Researcher: A phenylalanine sits on a strand of this site, with several parts of our nanobody gathered around it. The target is a DUF6894 domain-containing protein from Brevundimonas.

Target sequence: MTCGTAYHPLYRFALFGHHSAFCAEIAAATDDDAYREALRFMGELLKEGDTGRDDGFSYRVTVTAIDGRRICDITSCGANHASRD

Starting nanobody: EVQLVESGGGTVQPGGSLRLSCEVSGTTFKNLVYGWDRQAPGKQRELVATIDFVGITNYADSVKGRFAISRDKDKNTVYLEMNNLKPEDTAVYYCDVRLSLLGILFNPESWGQGTQVTVSS

Backbone model:
Amino acid sequence: MTCGTAYHPLYRFALFGHHSAFCAEIAAATDDDAYREALRFMGELLKEGDTGRDDGFSYRVTVTAIDGRRICDITSCGANHASRD
Amino acid sequence: EVQLVESGGGTVQPGGSLRLSCEVSGTTFKNLVYGWDRQAPGKQRELVATIDFVGITNYADSVKGRFAISRDKDKNTVYLEMNNLKPEDTAVYYCDVRLSLLGILFNPESWGQGTQVTVSS
Repeated sequence: MTCGTAYHPLYRFALFGHHSAFCAEIAAATDDDAYREALRFMGELLKEGDTGRDDGFSYRVTVTAIDGRRICDITSCGANHASRD
Repeated sequence: EVQLVESGGGTVQPGGSLRLSCEVSGTTFKNLVYGWDRQAPGKQRELVATIDFVGITNYADSVKGRFAISRDKDKNTVYLEMNNLKPEDTAVYYCDVRLSLLGILFNPESWGQGTQVTVSS
């Protein structure tokens, strides 16, 4: 046992925004748990990100199992036209 | 993609000073942790200094009191002021950026070329 807790498989989470890409390997109990965690990361990106940009926003979260299986691909985008023109 | 452009390296005498700069572009994320790593020939890459999004700094023991990290939010630029340089500081210095989200640090998918610092007589 590497940490004294139940083993959970690792998933590769990749977060994309406007030309930025960041990734981490995160443990989750199941594929569905990894998907739900990706939804939580997308929510945080929308909350903490610069969604008021004049050129709009675009975020993407992907999750791949370590064995290569694609788990999910979540995209958000938007534009605020009311505050400028 | 995140673009990291390091500059300010060079060759100096022991006891000398250098200021490294890193221009960061291509990101819309706000909760970024900036840092400098270095890799000397034949050695593992080591963390030198970090500064988080609230301004808290951290340093490797080998550079405490000699190096200072700072950032300019208006210019998206991170600096490393290196004073009292020693031959063991000779390395390629890399600027890095990580995203801190929900208590997890996310690493960038690509790294810059780094900037060479050489301390020799």

How do they meet?

Modeller: That residue is the target's Phe22. The binder's CDR1 lies against the neighbouring loop, while CDR3 runs along the strand and reaches a helix bearing target Phe41 and Leu45. Numbering is sequential along each chain, not an antibody scheme. All structures and changes in binding here are computed, not measured.

Researcher: Edits are always to the binder, and each step is compared with the parent sequence, the best so far. What about F29K? Phe29 rests against target Gly17, Ser20, Phe22, Leu45 and Tyr59.

Modeller: Predicted binding is sharply reduced, and no reliable pose emerges. A flexible, charged lysine probably cannot replace a ring in this largely hydrophobic patch.

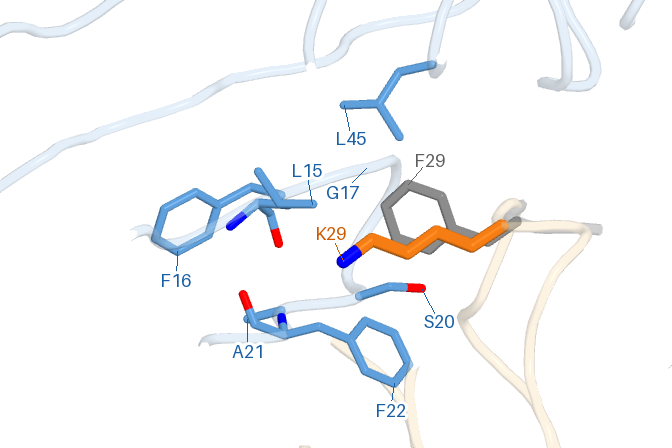
F29K overlaid on the parent's pose near target Phe22 and Leu45, with the old side chain gray, the new orange and target residues blue. Here and below, any dashes link polar atoms that lie close in one sampled model; the text counts only contacts that most of the models share.

Researcher: N107R? Asn107 in CDR3 forms a backbone hydrogen bond with target Cys23.

Modeller: It ranks higher and becomes the parent sequence. Arginine keeps that bond and adds no contact of its own. Binder Leu32 now meets target Phe22 while a few other contacts fade, which leaves the gain unexplained.

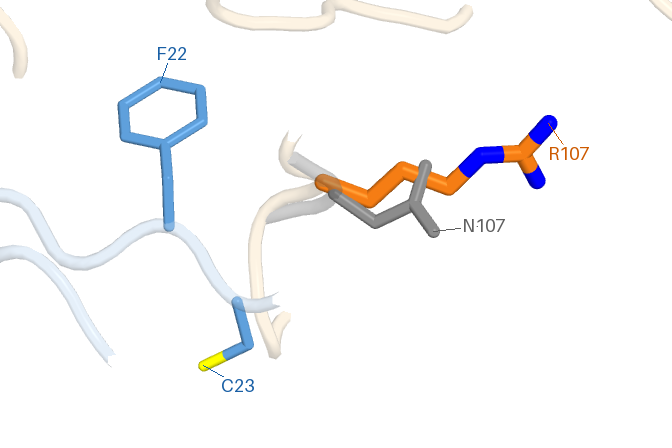
N107R beside target Phe22 and Cys23.

Researcher: F29L+F53S+R107D? Phe29 sits in its patch, Phe53 in CDR2 has no stable contact, and Arg107 bonds to target Cys23.

Modeller: Computed binding goes down. Asp107 keeps the backbone bond, but Leu29 touches only target Tyr59. Losing the ring may be the cost, though the edits cannot be separated.

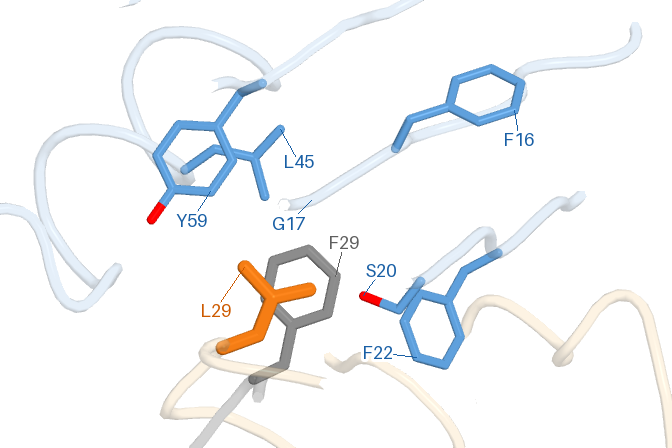
F29L among target Phe22, Leu45 and Tyr59.

Researcher: I104V? Ile104 in CDR3 leans on target Ile26 and Phe41.

Modeller: Predicted binding is essentially unchanged, so the parent stays. Valine reaches both partners, suggesting the extra carbon is dispensable.

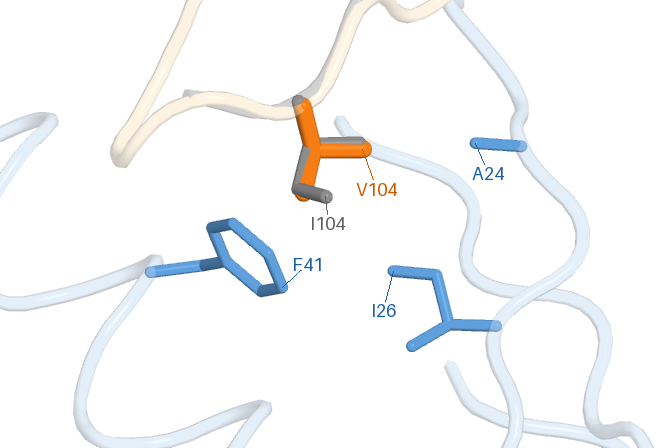
I104V against target Ile26 and Phe41.

Researcher: F29H+L102Q+E109Y? Besides Phe29, this replaces Leu102, against target Arg40, Phe41 and Glu44, and Glu109, which touches target Cys23 and forms a salt bridge with Arg12.

Modeller: It ranks far lower, without a dependable pose. Two hydrophobic contacts turn polar and a charge pair is removed; any of these could contribute.

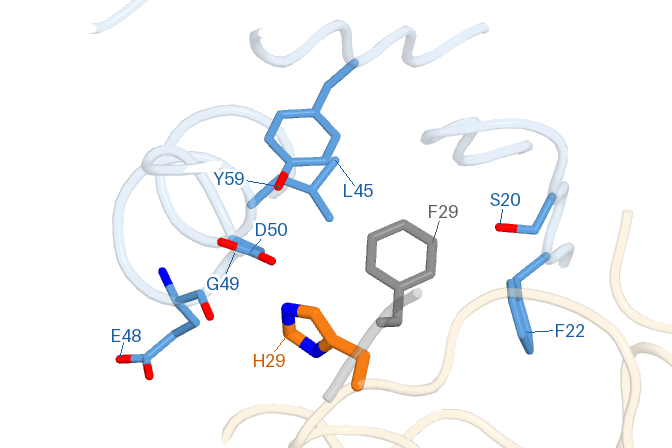
F29H overlaid on the parent's pose near target Phe22, Leu45 and Tyr59.

Researcher: L101I? Leu101 lies along the target helix at Phe41, Glu44 and Leu45.

Modeller: Predicted affinity holds about level, and the edit is dropped. Isoleucine trades target Leu45 for Leu15, and binder Lys30 pairs with target Asp50. Either hydrophobic shape seems to fit.

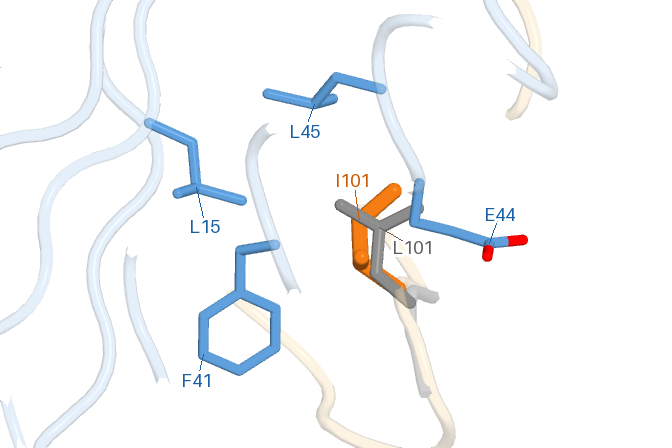
L101I among target Leu15, Phe41, Glu44 and Leu45.

Researcher: N31S? Asn31 in CDR1 has no lasting contact.

Modeller: Predicted binding is improved, and this is carried forward. Ser31 hydrogen-bonds to target Glu48 through both backbone and side chain. Binder Lys30 adds a backbone bond to that glutamate, and Phe29 and Leu101 touch it too. The small hydroxyl side chain plausibly lets the loop settle around the carboxylate.

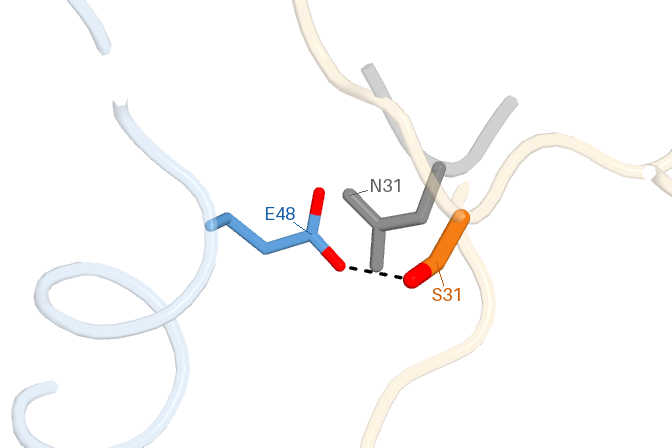
N31S beside target Glu48.

Researcher: And I104V on this parent, where Ile104 still meets target Ile26 and Phe41?

Modeller: Again it ranks about the same and is not kept. Valine preserves both contacts.

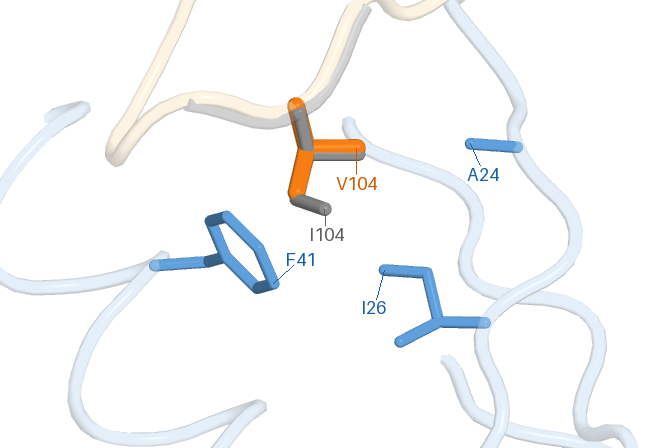
I104V near target Ala24, Ile26 and Phe41.

Researcher: K30E+L101E+R107Y? The backbones of Lys30 and Arg107 bond to target Glu48 and Cys23 respectively, and Leu101 covers the helix.

Modeller: Predicted affinity falls steeply, and the pose becomes uncertain. Two new carboxylates near target Glu44 and Glu48 could well be repelled, but no edit is isolated.

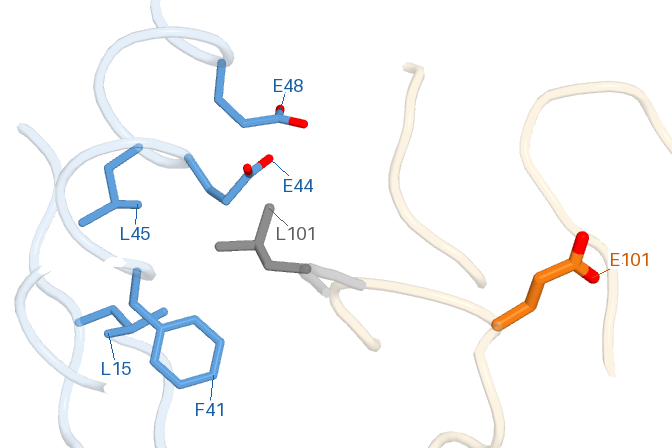
L101E overlaid on the parent's pose near target Phe41, Glu44 and Glu48.

Researcher: K30P+L102I+R107N? Lys30 and Arg107 make those same bonds, and Leu102 touches target Arg40, Phe41 and Glu44.

Modeller: This is expected to hurt badly, with no trustworthy pose. Proline has no backbone NH to offer target Glu48, which is one possible cause. The set also undoes the earlier arginine gain and reshapes a helix contact.

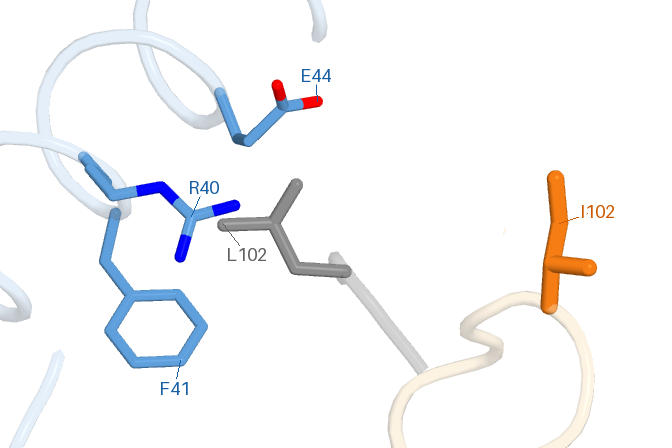
L102I overlaid on the parent's pose near target Arg40, Phe41 and Glu44.

Researcher: F29Y+R98S+I104V? Phe29 now contacts target Gly17, Phe22, Leu45 and Glu48. Arg98 in CDR3 only grazes target Phe22, and Ile104 has its usual partners.

Modeller: Computed binding hardly moves, so the parent remains. Tyr29 retains target Phe22 and Leu45, while Ser98 and Val104 behave like their predecessors. Another large aromatic ring appears acceptable at 29.

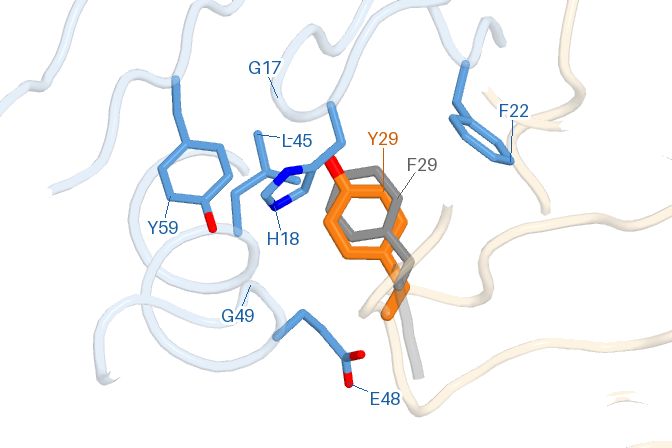
F29Y among target Phe22, Leu45 and Glu48.

Researcher: R98S+S100D+I104V? Arg98 and Ile104 sit as before, and Ser100 has no steady partner.

Modeller: This ranks higher, and all three enter the parent sequence. Asp100 makes no stable contact, Ser98 still skims target Phe22, and Val104 keeps its partners. Binder Thr27 gains target Phe22, while Leu101 loses Glu48. The contacts do not explain the gain. It is tempting to credit S100D, but that edit is never tested alone.

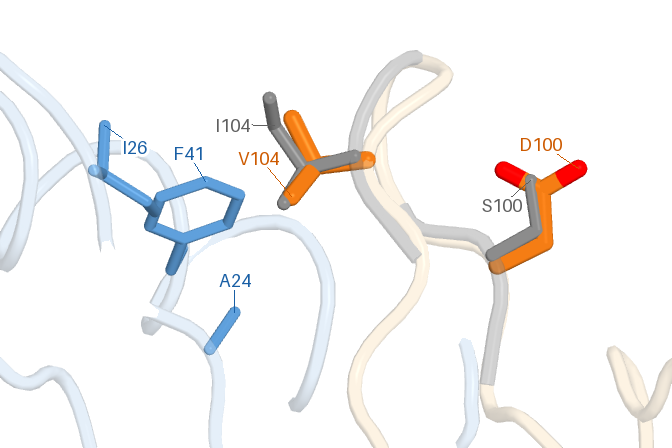
I104V and S100D, with target Ala24, Ile26 and Phe41.

Researcher: P108A? Pro108 in CDR3 rests on target Phe22.

Modeller: Predicted binding is reduced. Alanine still touches that ring, but binder Thr27 no longer does, and new contacts elsewhere fail to compensate. Proline's rigidity may hold the loop in a useful shape.

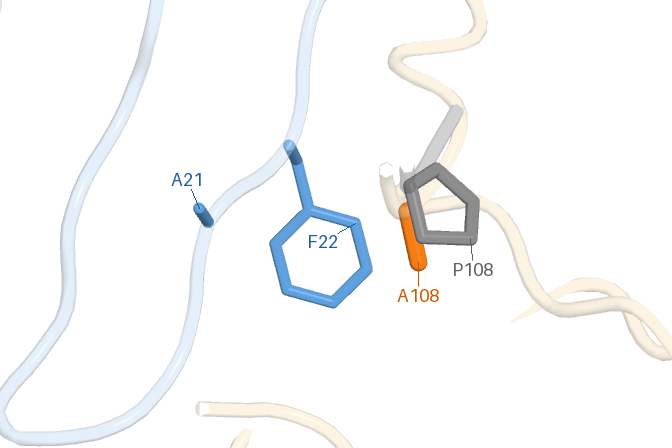
P108A beside target Ala21 and Phe22.

Researcher: T27S+T28D+V104L? Thr27 hydrogen-bonds to target Ser20 and touches Phe22, Thr28 bonds to target His18, and Val104 meets target Ile26 and Phe41.

Modeller: Computed binding goes down. Asp28 gains hydrogen bonds along the target from His18 to Ser20, and Leu104 keeps both partners, but Ser27 only brushes target Ser20. Extra hydrogen bonds do not guarantee a better prediction.

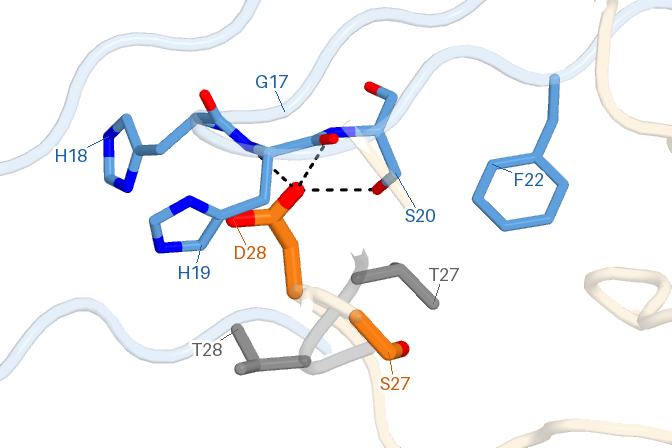
T28D and T27S near target His18, His19, Ser20 and Phe22.

Researcher: G26N+V104A+E109L? Gly26 lightly touches target His18, His19 and Ser20, Val104 is as before, and Glu109 pairs with target Arg12.

Modeller: It ranks lower. Asn26 gains a backbone bond to target Ser20, and Leu109 contacts target Ala21 and Cys23. However, the salt bridge is gone, Ala104 misses target Ile26, and binder Thr27 and Leu32 leave target Phe22. These losses perhaps outweigh the gains.

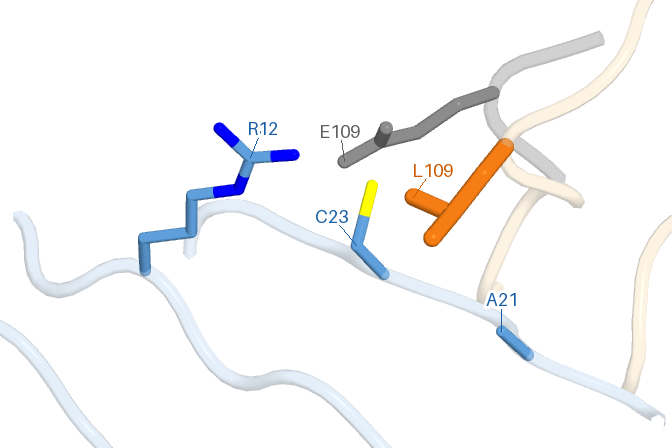
E109L near target Arg12, Ala21 and Cys23.

Researcher: F29S? Phe29 now spans target Gly17, His18, Phe22, Leu45, Glu48 and Tyr59.

Modeller: Predicted affinity falls a long way. Ser29 merely grazes target Glu48. Binder Thr27 and Leu32 lose target Phe22, and Lys30 loses its backbone bond, so the ring seems to anchor much of CDR1.

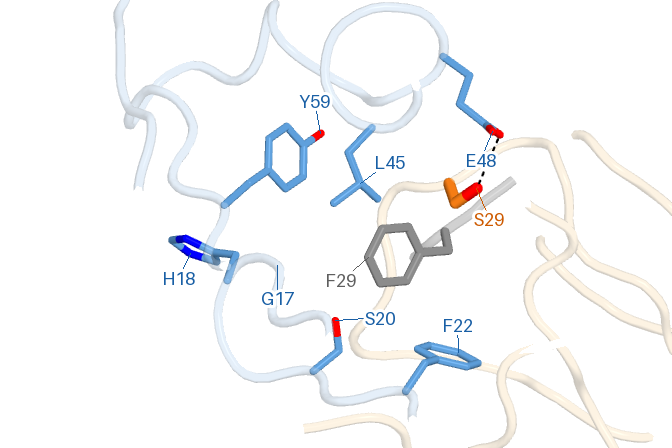
F29S among target Phe22, Leu45, Glu48 and Tyr59.

Researcher: L99V+L102V+V104L? Leu99 touches target Phe22, while Leu102 and Val104 flank target Phe41.

Modeller: Predicted binding is greatly reduced. Val99 keeps its contact, but Val102 loses target Arg40, Leu104 loses target Ile26, and binder Phe29 and Lys30 part from target Glu48. Shape probably matters here as well as hydrophobicity, though the blame cannot be divided.

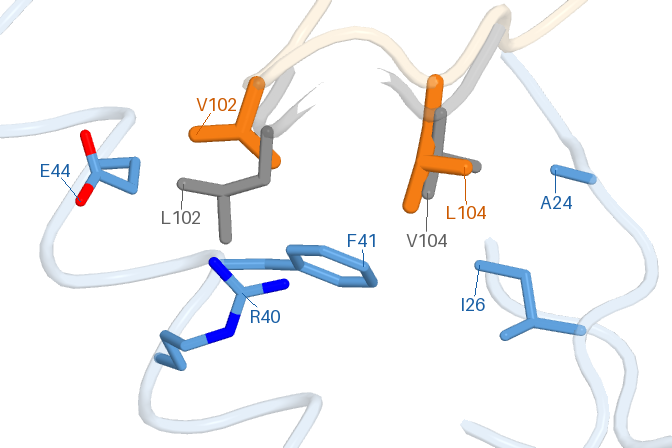
L102V and V104L near target Ile26, Arg40, Phe41 and Glu44.

Researcher: T27S alone? Thr27 bonds to target Ser20 and lies against Phe22.

Modeller: It is expected to hurt. Serine keeps a hydroxyl yet makes only faint contact with either residue. Threonine's methyl likely supplies packing and orients the hydrogen bond, which may also account for part of the loss with T27S+T28D+V104L.

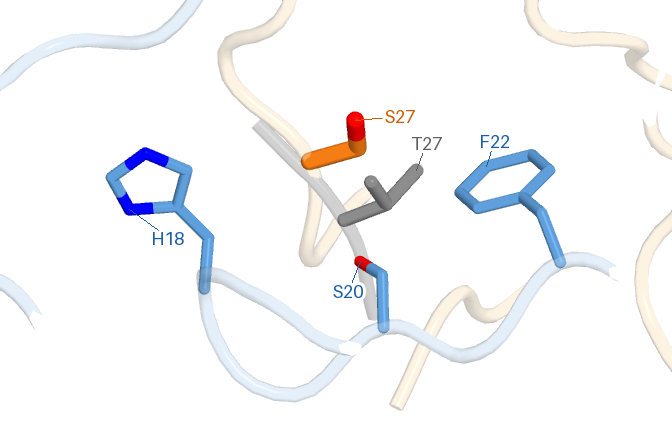
T27S near target His18, Ser20 and Phe22.

Researcher: Which design comes out best?

Modeller: The one carrying N31S+R98S+S100D+I104V+N107R. It ranks far higher than the start, with a confidently predicted interface.

Final nanobody: EVQLVESGGGTVQPGGSLRLSCEVSGTTFKSLVYGWDRQAPGKQRELVATIDFVGITNYADSVKGRFAISRDKDKNTVYLEMNNLKPEDTAVYYCDVSLDLLGVLFRPESWGQGTQVTVSS

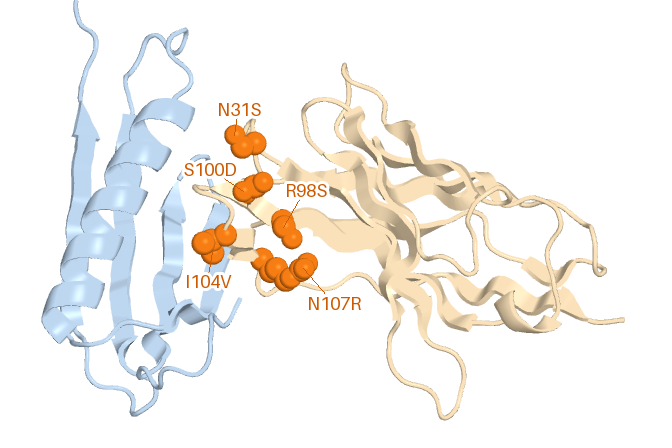
The final complex, with the target pale blue, the binder pale orange and the changed side chains as orange spheres.

Researcher: What does this target want from a binder?

Modeller: The predictions favor hydrophobic cover over target Phe22 and Phe41. In CDR1, that means a large aromatic ring at 29, supported by Thr27, with Ser31 and the backbone of 30 bonding to target Glu48.

In CDR3, they favor keeping Leu99, Leu102 and Pro108, with leucine or isoleucine at 101 and valine or isoleucine at 104. Binder Phe106 bridges both target rings, though it is never varied. Arginine is preferred at 107, for unclear reasons, and Glu109 complements target Arg12.

They argue against small or charged residues at 29, serine at 27 and alanine at 108. Less certainly, since the evidence comes from combined edits, they also disfavor proline at 30, acids facing the helix glutamates, and reshaping several hydrophobic CDR3 contacts at once.